Redesigning a nanobody against a Campylobacter rhodanese domain protein

This site on a rhodanese domain-containing protein from Campylobacter mixes two kinds of chemistry. Methionine, alanine and phenylalanine side chains offer nonpolar surface, while arginines, a lysine and acidic residues lie close by. A binder has to cover the nonpolar parts without stripping water from charges that then find no partner.

The target sequence is: MRKILLLGAAAAMAFAEISTVQVSPEAIKNYEQIVDIRTPAEWMETGVIKGAKTITFNATDKEGFLNELKANVDLKKPVALICRSGRRSAAAAMMIDSPELNIINLDGGMGSLINQGYKTTPYQK

The starting nanobody is: QLQLVESGGGLVQAGGSMRLSCAASRNIGGSLVGWHRQAPGKQRELVAKILGGETSEADSVKGRFTISRDNTKNTVYLQMNSLKVEDTAVYYCAAFDKKDDDFYWGQGTQVTVSS

Structure prediction before any mutation:
């Protein structure tokens, strides 16, 4: 068991289908928990969705990203991820997908959302 | 930019096996790689993923498909066994490249399973 753990987890994890939703000002109202996974510079540049949590995605640190999510949202409930265009949030969803999580990728990202007229909330450090 | 090229697709009879390859244009180490598929009239779905040495497969293919990686060849594989007609799809690999902080797709390879 311990030697096998050094070469990869004891059991392959099953995962659920990732839900992808085209982002819009109307669609985001369906989600209690939105996480903006862009960088601080991007948050300062555009602002964020009102009430969104801000956690930068690190593609090399799955456990670190999951720990940040756990500290900021209730992982027993749906969690919607958003980035600039949908590419990083698709990668993040793929990285953390498991049968215990309900992750939604908001496709089109903040770029599309803002272009549709959504008025962001300024980011405060 | 990272380029990904899938190969190994083709026509196979139900119950058969096939191995797909995803060759990366450079070493991406243990970066996140996923195999996706898109059947006619359906949404693209993730069927297997690997990050570092940790792998997982979708329930629909569990026990039949296995993802693996050979970093000496910059290649990720999808071994598909006990193929079913419903496995017919275009198969795509996708990889996150930390160097570019971006997510790349291959052009896909067709797998057709006939009865």
């Amino acid at each position: 068991m311990r030697k096998i753990l050094l070469l990869g987890a004891a059991a392959a994890m099953a995962f659920a289908e990732i839900s992808t939703v085209q982002v819009s000002p109307e669609a985001i109202k369906n989600y209690e928990q939105i996480v903006d996974i862009r960088t601080p510079a991007e948050w300062m540049e555009t602002g964020v969705i009102k009430g969104a949590k801000t956690i930068t995605f690190n593609a090399t640190d799955k456990e670190g990203f999951l720990n940040e999510l756990k500290a900021n949202v209730d992982l027993k409930k749906p969690v919607a991820l958003i980035c600039r265009s949908g590419r990083r949030s698709a990668a993040a969803a793929m990285m953390i997908d498991s049968p215990e999580l309900n992750i939604i990728n908001l496709d089109g990202g903040m770029g599309s959302l803002i272009n549709q007229g959504y008025k962001t909330t300024p980011y405060q450090k | 930019q990272l380029q990904l090229v899938e190969s190994g697709g083709g026509l196979v009879q139900a119950g058969g096996s096939m191995r797909l390859s995803c060759a990366a244009s450079r070493n991406i180490g243990g970066s996140l790689v996923g195999w996706h598929r898109q059947a006619p009239g359906k949404q693209r779905e993730l069927v297997a993923k690997i990050l570092g040495g940790e792998t997982s497969e979708a329930d629909s293919v569990k026990g039949r498909f296995t993802i693996s990686r050979d970093n000496t060849k910059n290649t990720v594989y999808l071994q598909m066994n006990s193929l079913k007609v419903e496995d017919t799809a275009v198969y795509y690999c996708a990889a996150f490249d930390k160097k570019d902080d971006d997510f790349y797709w291959g052009q896909g390879t067709q797998v057709t399973v006939s009865s």

Numbering is sequential along each chain, not by an antibody scheme. Structures and outcomes alike are computed, not measured, with each effect inferred from how a model rates the interface. Every change is in the binder, and each mutant is built on the running best, initially the starting nanobody.

The first mutant makes two changes in CDR3, Lys98Asp and Phe103Leu. Lys98 rests against target Thr60, and Phe103 lies across target Arg87, Ala91 and Met94. Predicted binding is greatly improved, and this becomes the running best. Asp98 only grazes Thr60, and Leu103 keeps Ala91 alone of the three. Thinner contacts do not explain the gain, and neither change can take the credit separately.

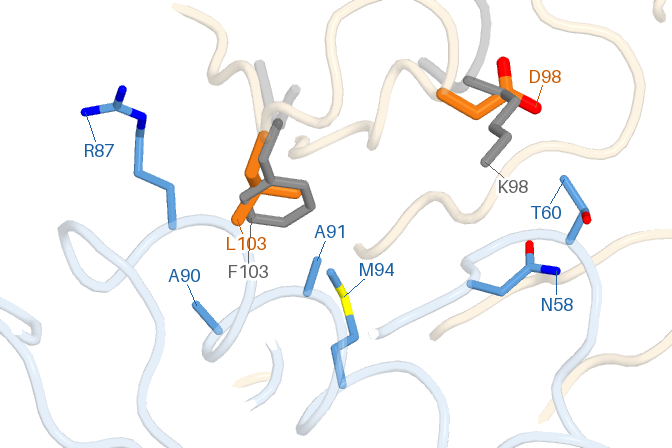
Phe103Leu and Lys98Asp, with old side chains in gray, new ones in orange, and target residues including Thr60, Arg87, Ala91 and Met94 in blue. Dashes in these pictures mark polar contacts in a single prediction; the discussion ignores those that don't recur across predictions.

Next come Asp98Phe and Asp102Asn, both in CDR3. Asp98 has its faint contact with target Thr60, while Asp102 forms a salt bridge with target Arg87. The mutant scores far below the running best. The model cannot place it reliably, so there are no new contacts to read. A bulky ring at 98 may fit poorly, or losing two negative charges may matter beside a basic surface.

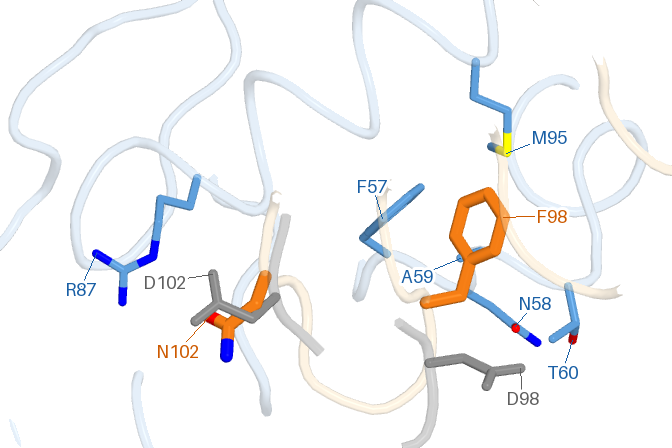
Asp98Phe and Asp102Asn, laid onto the earlier design's pose, near target Phe57, Thr60 and Arg87.

Gly29Ala and Leu32Pro in CDR1 are combined with Ser56Asp in CDR2 and Asp98Ser. Gly29 has no stable partner, Leu32 sits on target Ala91, Met94 and Met95, Ser56 meets target Phe15, and Asp98 grazes target Thr60. The set is predicted to impair binding severely, and its placement is uncertain. Proline is a plausible culprit, since it removes leucine's nonpolar reach and constrains the backbone, but the other changes may contribute.

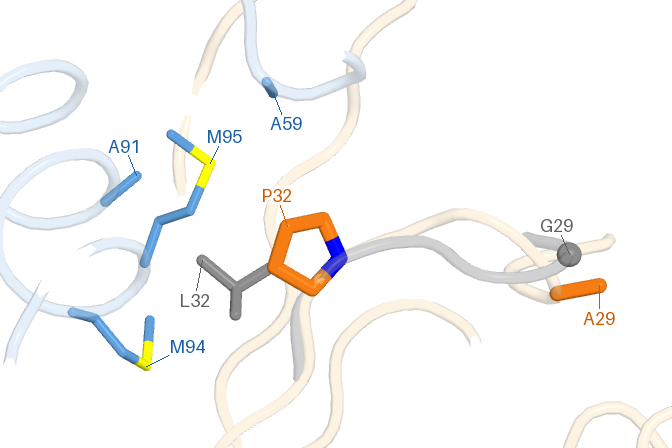
Leu32Pro and Gly29Ala, overlaid on the earlier pose, with target Ala59, Ala91, Met94 and Met95.

Asp98Gln alone replaces the aspartate that brushes target Thr60. Predicted binding is improved, and the change is carried forward. Gln98 settles against Thr60, and binder Asp101 gains a salt bridge to target Arg88. A longer, neutral amide probably reaches this target loop more easily and costs less to shield from water than a carboxylate.

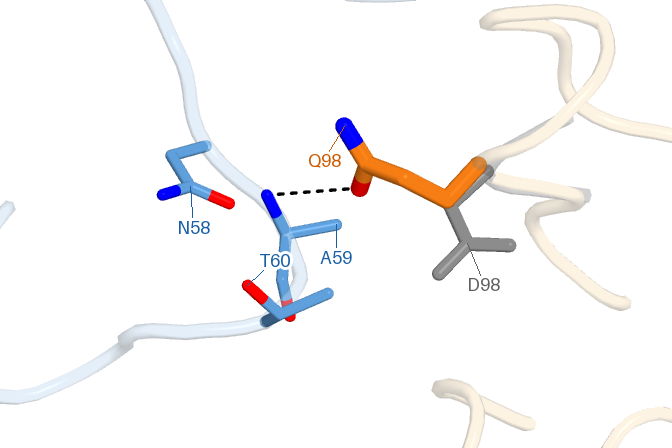
Asp98Gln beside target Asn58, Ala59 and Thr60.

Asp102Gln alters the CDR3 residue that lies against target Arg87 and pairs with its charge. This mutant scores below the running best. Gln102 still touches Arg87, with a hydrogen bond in place of the salt bridge, and binder Lys49 loses its packing against target Met94. The cost could come from the missing charge, the extra length, or both.

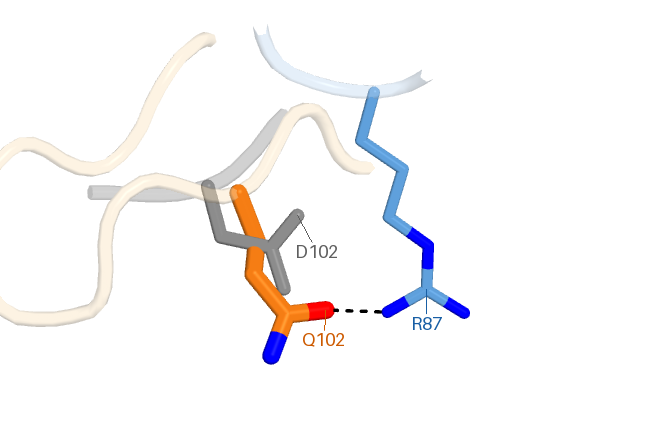
Asp102Gln beside target Arg87.

Gly30Phe in CDR1 comes with Gln98Ser. Gly30 makes no lasting contact, whereas Gln98 leans on target Thr60. Predicted binding is reduced. Neither new residue holds a contact with the target. Serine is probably too short to stand in for glutamine, though replacing a flexible glycine may also disturb CDR1.

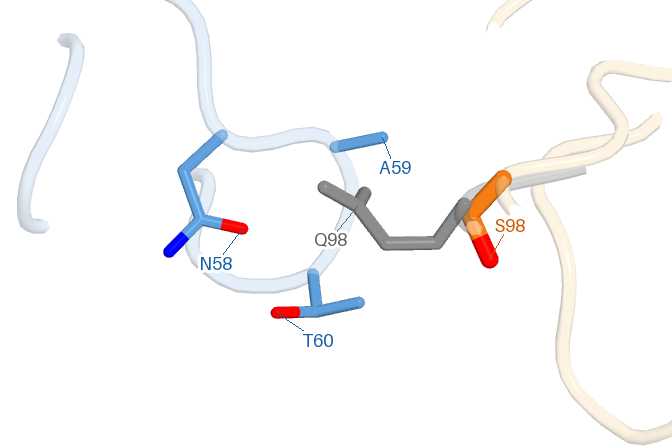
Gln98Ser with target Asn58, Ala59 and Thr60.

Glu54Asp shortens a CDR2 residue that forms a salt bridge with target Lys62, and Leu103Phe restores the original ring where leucine touches target Ala90 and Ala91. Together they are predicted to impair binding. Asp54 no longer engages the target, and binder Lys49 now sits near the like charge of Lys62. Phe103 regains target Arg87, Ala91 and Met94. Either change could be responsible, and the ring's wider contact evidently does not guarantee a gain.

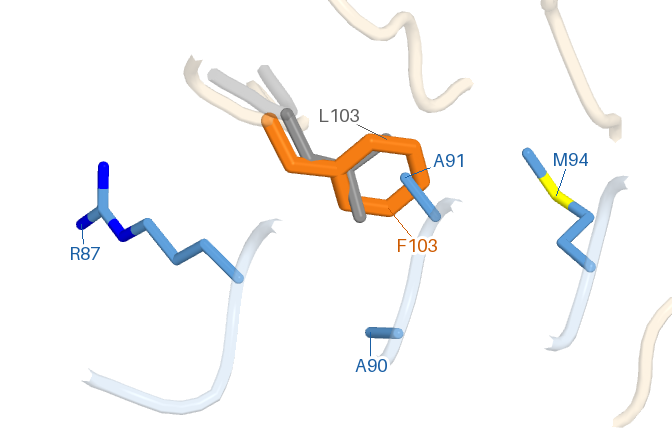
Leu103Phe among target Arg87, Ala90, Ala91 and Met94.

Gly34Asn in CDR1 is paired with Glu57Asp in CDR2. Gly34 just reaches target Met94, and Glu57 skims target Met13, Ala14 and Phe15. Predicted binding is sharply reduced, and no dependable arrangement of the complex emerges. Such light contacts explain little, although position 34 may lack room for a side chain.

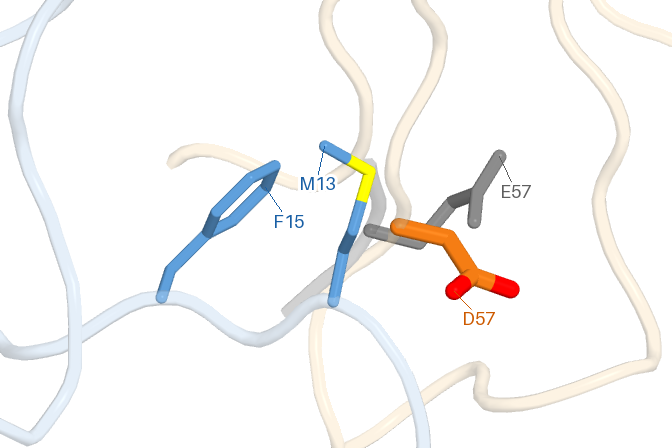
Glu57Asp near target Met13 and Phe15.

Another mutant combines Glu54Arg with Gln98Asp, replacing the partners of target Lys62 and Thr60, respectively. It scores far below the running best and cannot be positioned with confidence. Arginine would put a positive charge near Lys62, and aspartate undoes the earlier gain at 98, so both changes may contribute.

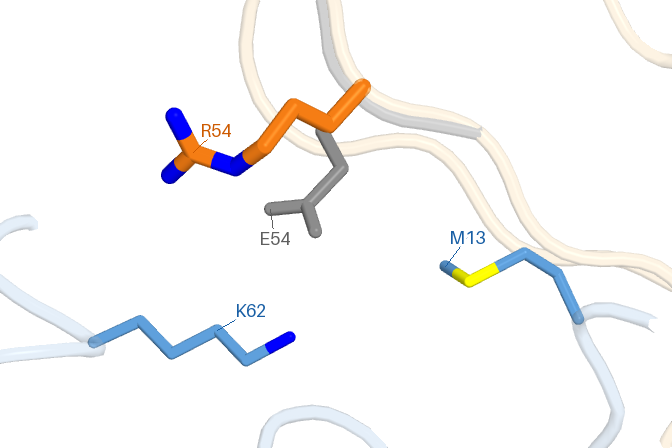
Glu54Arg, laid onto the earlier design's pose, with target Met13 and Lys62.

Leu51Gln and Ala58Phe in CDR2 join Asp101Tyr and Leu103Gln in CDR3. Leu51 touches target Met95, Ala58 meets target Phe15, Asp101 pairs with target Arg88, and Leu103 covers target Ala90 and Ala91. The combination is predicted to impair binding greatly, leaving the geometry unresolved. It makes two nonpolar contacts polar, enlarges a small residue and removes a charge pair, any of which might hurt.

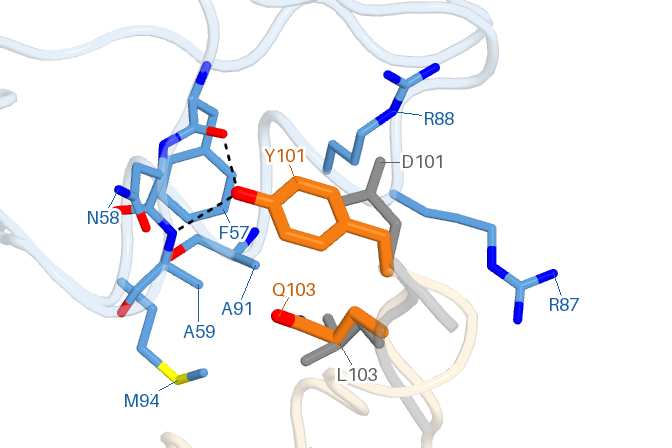
Leu103Gln and Asp101Tyr with target residues including Arg87, Arg88, Ala91 and Met94.

Asp102Asn now appears alone, at the aspartate paired with target Arg87. Predicted binding is essentially unchanged, and the running best keeps Asp102. Asn102 lies against Arg87 and hydrogen bonds to it. Elsewhere, binder Lys49 and Gln98 lose their packing on target Met94 and Thr60, and binder Asp101 loses its bridge to target Arg88, with no evident penalty. Since asparagine is tolerated and glutamine is not, length seems to matter more than charge here. This also turns suspicion toward Asp98Phe in the earlier pairing, though the background differs.

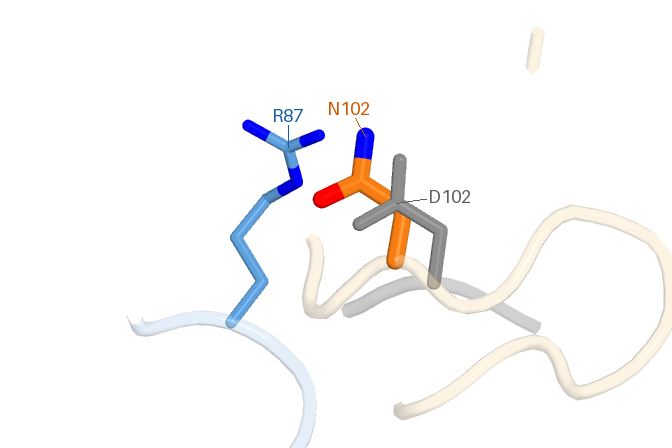
Asp102Asn beside target Arg87.

Glu54Asp is also tried by itself, shortening the partner of target Lys62. The mutant scores about level with the running best and is not adopted. Asp54 loses steady contact, and binder Lys49 again lies close to Lys62. That salt bridge therefore looks dispensable, which suggests that Leu103Phe, alone or in combination, caused the drop when the two came together.

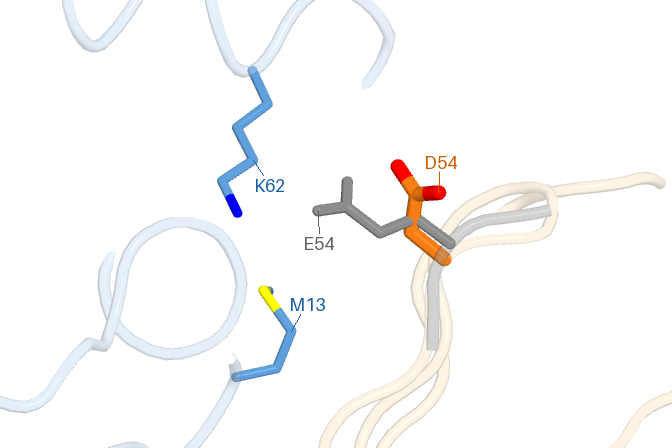
Glu54Asp near target Met13 and Lys62.

Lys49Ser in CDR2 accompanies Asp101Glu. Lys49 lies against target Phe15 and Met94 and hydrogen bonds to the backbone of target Met94 and Asp97, while Asp101 pairs with target Arg88. Predicted binding is greatly reduced. Glu101 preserves the salt bridge, but Ser49 retains only a glancing contact with Met94. Losing the lysine is the likelier cause, as its long chain supplies packing and its amine suits backbone carbonyls near the end of a helix, but no mutant isolates it.

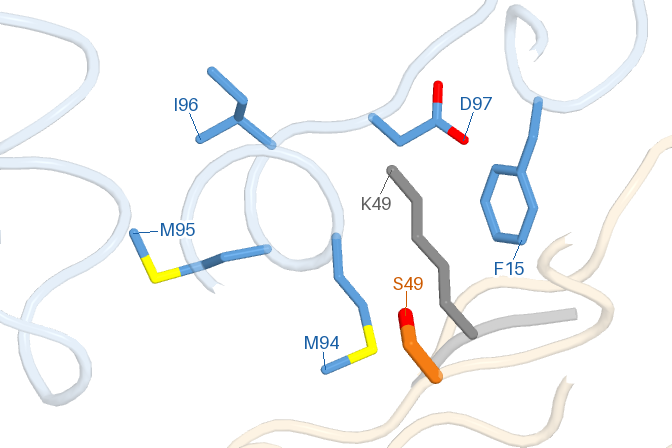
Lys49Ser with target Phe15, Met94, Met95 and Asp97.

Asp101Ile puts a branched hydrocarbon where aspartate both touches target Arg88 and pairs with its charge. The result scores below the running best. Ile101 still rests on the arginine but cannot form a salt bridge, which suggests that packing alone is a poor substitute for an acid here.

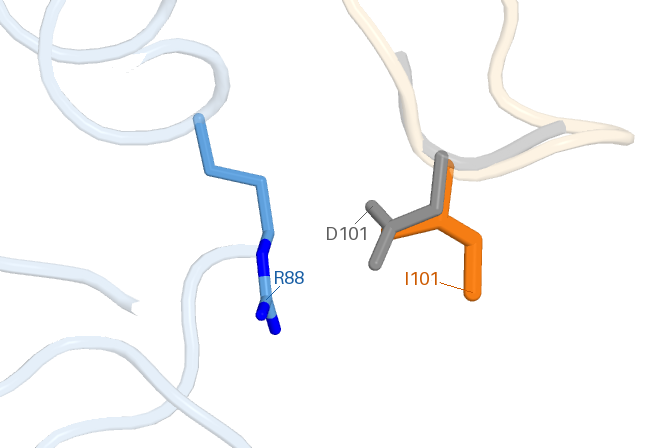
Asp101Ile beside target Arg88.

Glu57Tyr is tested with Gln98Asp. Glu57 lightly brushes target Met13, Ala14 and Phe15, and Gln98 sits against target Thr60. The pair is predicted to impair binding strongly. Tyr57 only skims Ala14 and Phe15, and Asp98 makes marginal contact with target Ala59 and Thr60. The ring gains no real packing, and the return to aspartate probably accounts for part of the loss.

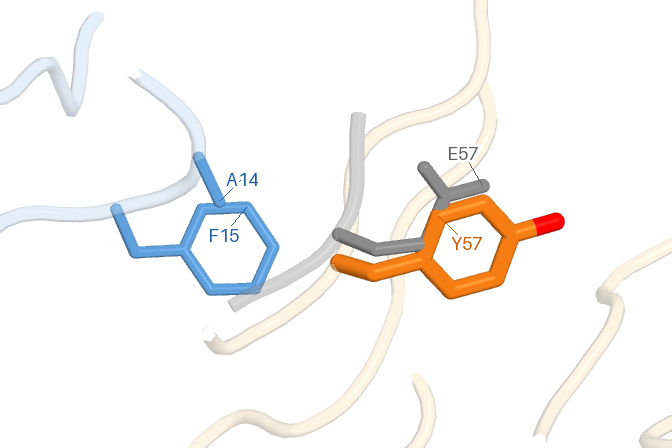
Glu57Tyr near target Ala14 and Phe15.

Gly29Ala, Gly53Asp, Ser56Arg and Leu103Phe together span all three CDRs. Neither glycine has a regular partner, Ser56 touches target Phe15, and Leu103 covers target Ala90 and Ala91. Predicted binding is improved, and all four changes enter the running best. Ala29 and Asp53 make no steady contact. Arg56 lies along target Phe15, Ser98 and Pro99, forms salt bridges with target Glu17 and Asp97, and hydrogen bonds to the Asp97 backbone.

The binder also shifts, so that Phe103 meets target Met13, Ala91 and Met94 and Gln98 leaves target Thr60. In the binder's framework, His36 touches Met13 and hydrogen bonds to the backbone of target Ala12, a residue that Arg44 now contacts too. Arg56 is an attractive explanation, since it answers two acidic residues at once, but it is not tested alone. The shift may explain why Phe103 is accommodated here after looking unfavorable before.

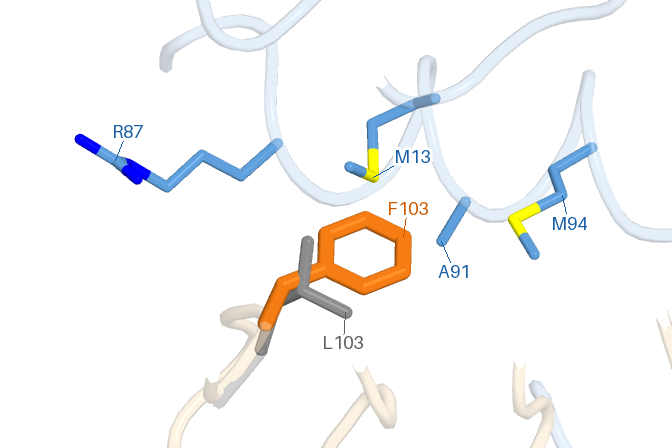
Leu103Phe, with the old binder laid onto the new pose, among target Met13, Arg87, Ala91 and Met94.

This mutant is the best design overall: QLQLVESGGGLVQAGGSMRLSCAASRNIAGSLVGWHRQAPGKQRELVAKILGDETREADSVKGRFTISRDNTKNTVYLQMNSLKVEDTAVYYCAAFDQKDDDFYWGQGTQVTVSS

It differs from the start by Gly29Ala, Gly53Asp, Ser56Arg and Lys98Gln, position 103 having returned to phenylalanine. It scores far above the starting nanobody, and its interface is predicted with confidence.

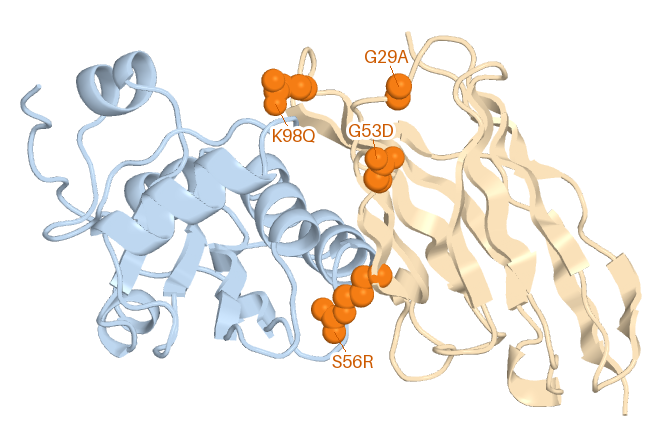
The whole final complex, with the target in pale blue, the binder in pale orange, and side chains that differ from the start as orange spheres.

For this target, the predictions favor a nonpolar center with specific polar contacts around it. Binder Leu32, Leu46, Leu51, Ala58 and Phe103 cover target Met13, Phe15, Ala91, Met94 and Met95, while binder Phe96 reaches target Phe57 and Ala59. Either leucine or phenylalanine can serve at 103, apparently depending on the pose. In CDR2, the favored design has long basic residues, Lys49 for the target backbone at Met94, Met95 and Asp97, and Arg56 for target Glu17 and Asp97, although the evidence for both comes from combined changes.

Single changes give firmer guidance in CDR3. The predictions prefer glutamine to aspartate at 98, where it ends up hydrogen bonding to target Asn58 and the Ala59 backbone. They favor an acid at 101 facing target Arg88, and a short aspartate or asparagine at 102 facing target Arg87. The salt bridge from binder Glu54 appears optional. They argue against isoleucine at 101 and glutamine at 102 and, less certainly, against shortening Lys49, placing a positive charge at 54, enlarging Gly34, or putting proline or polar residues in place of the interface leucines.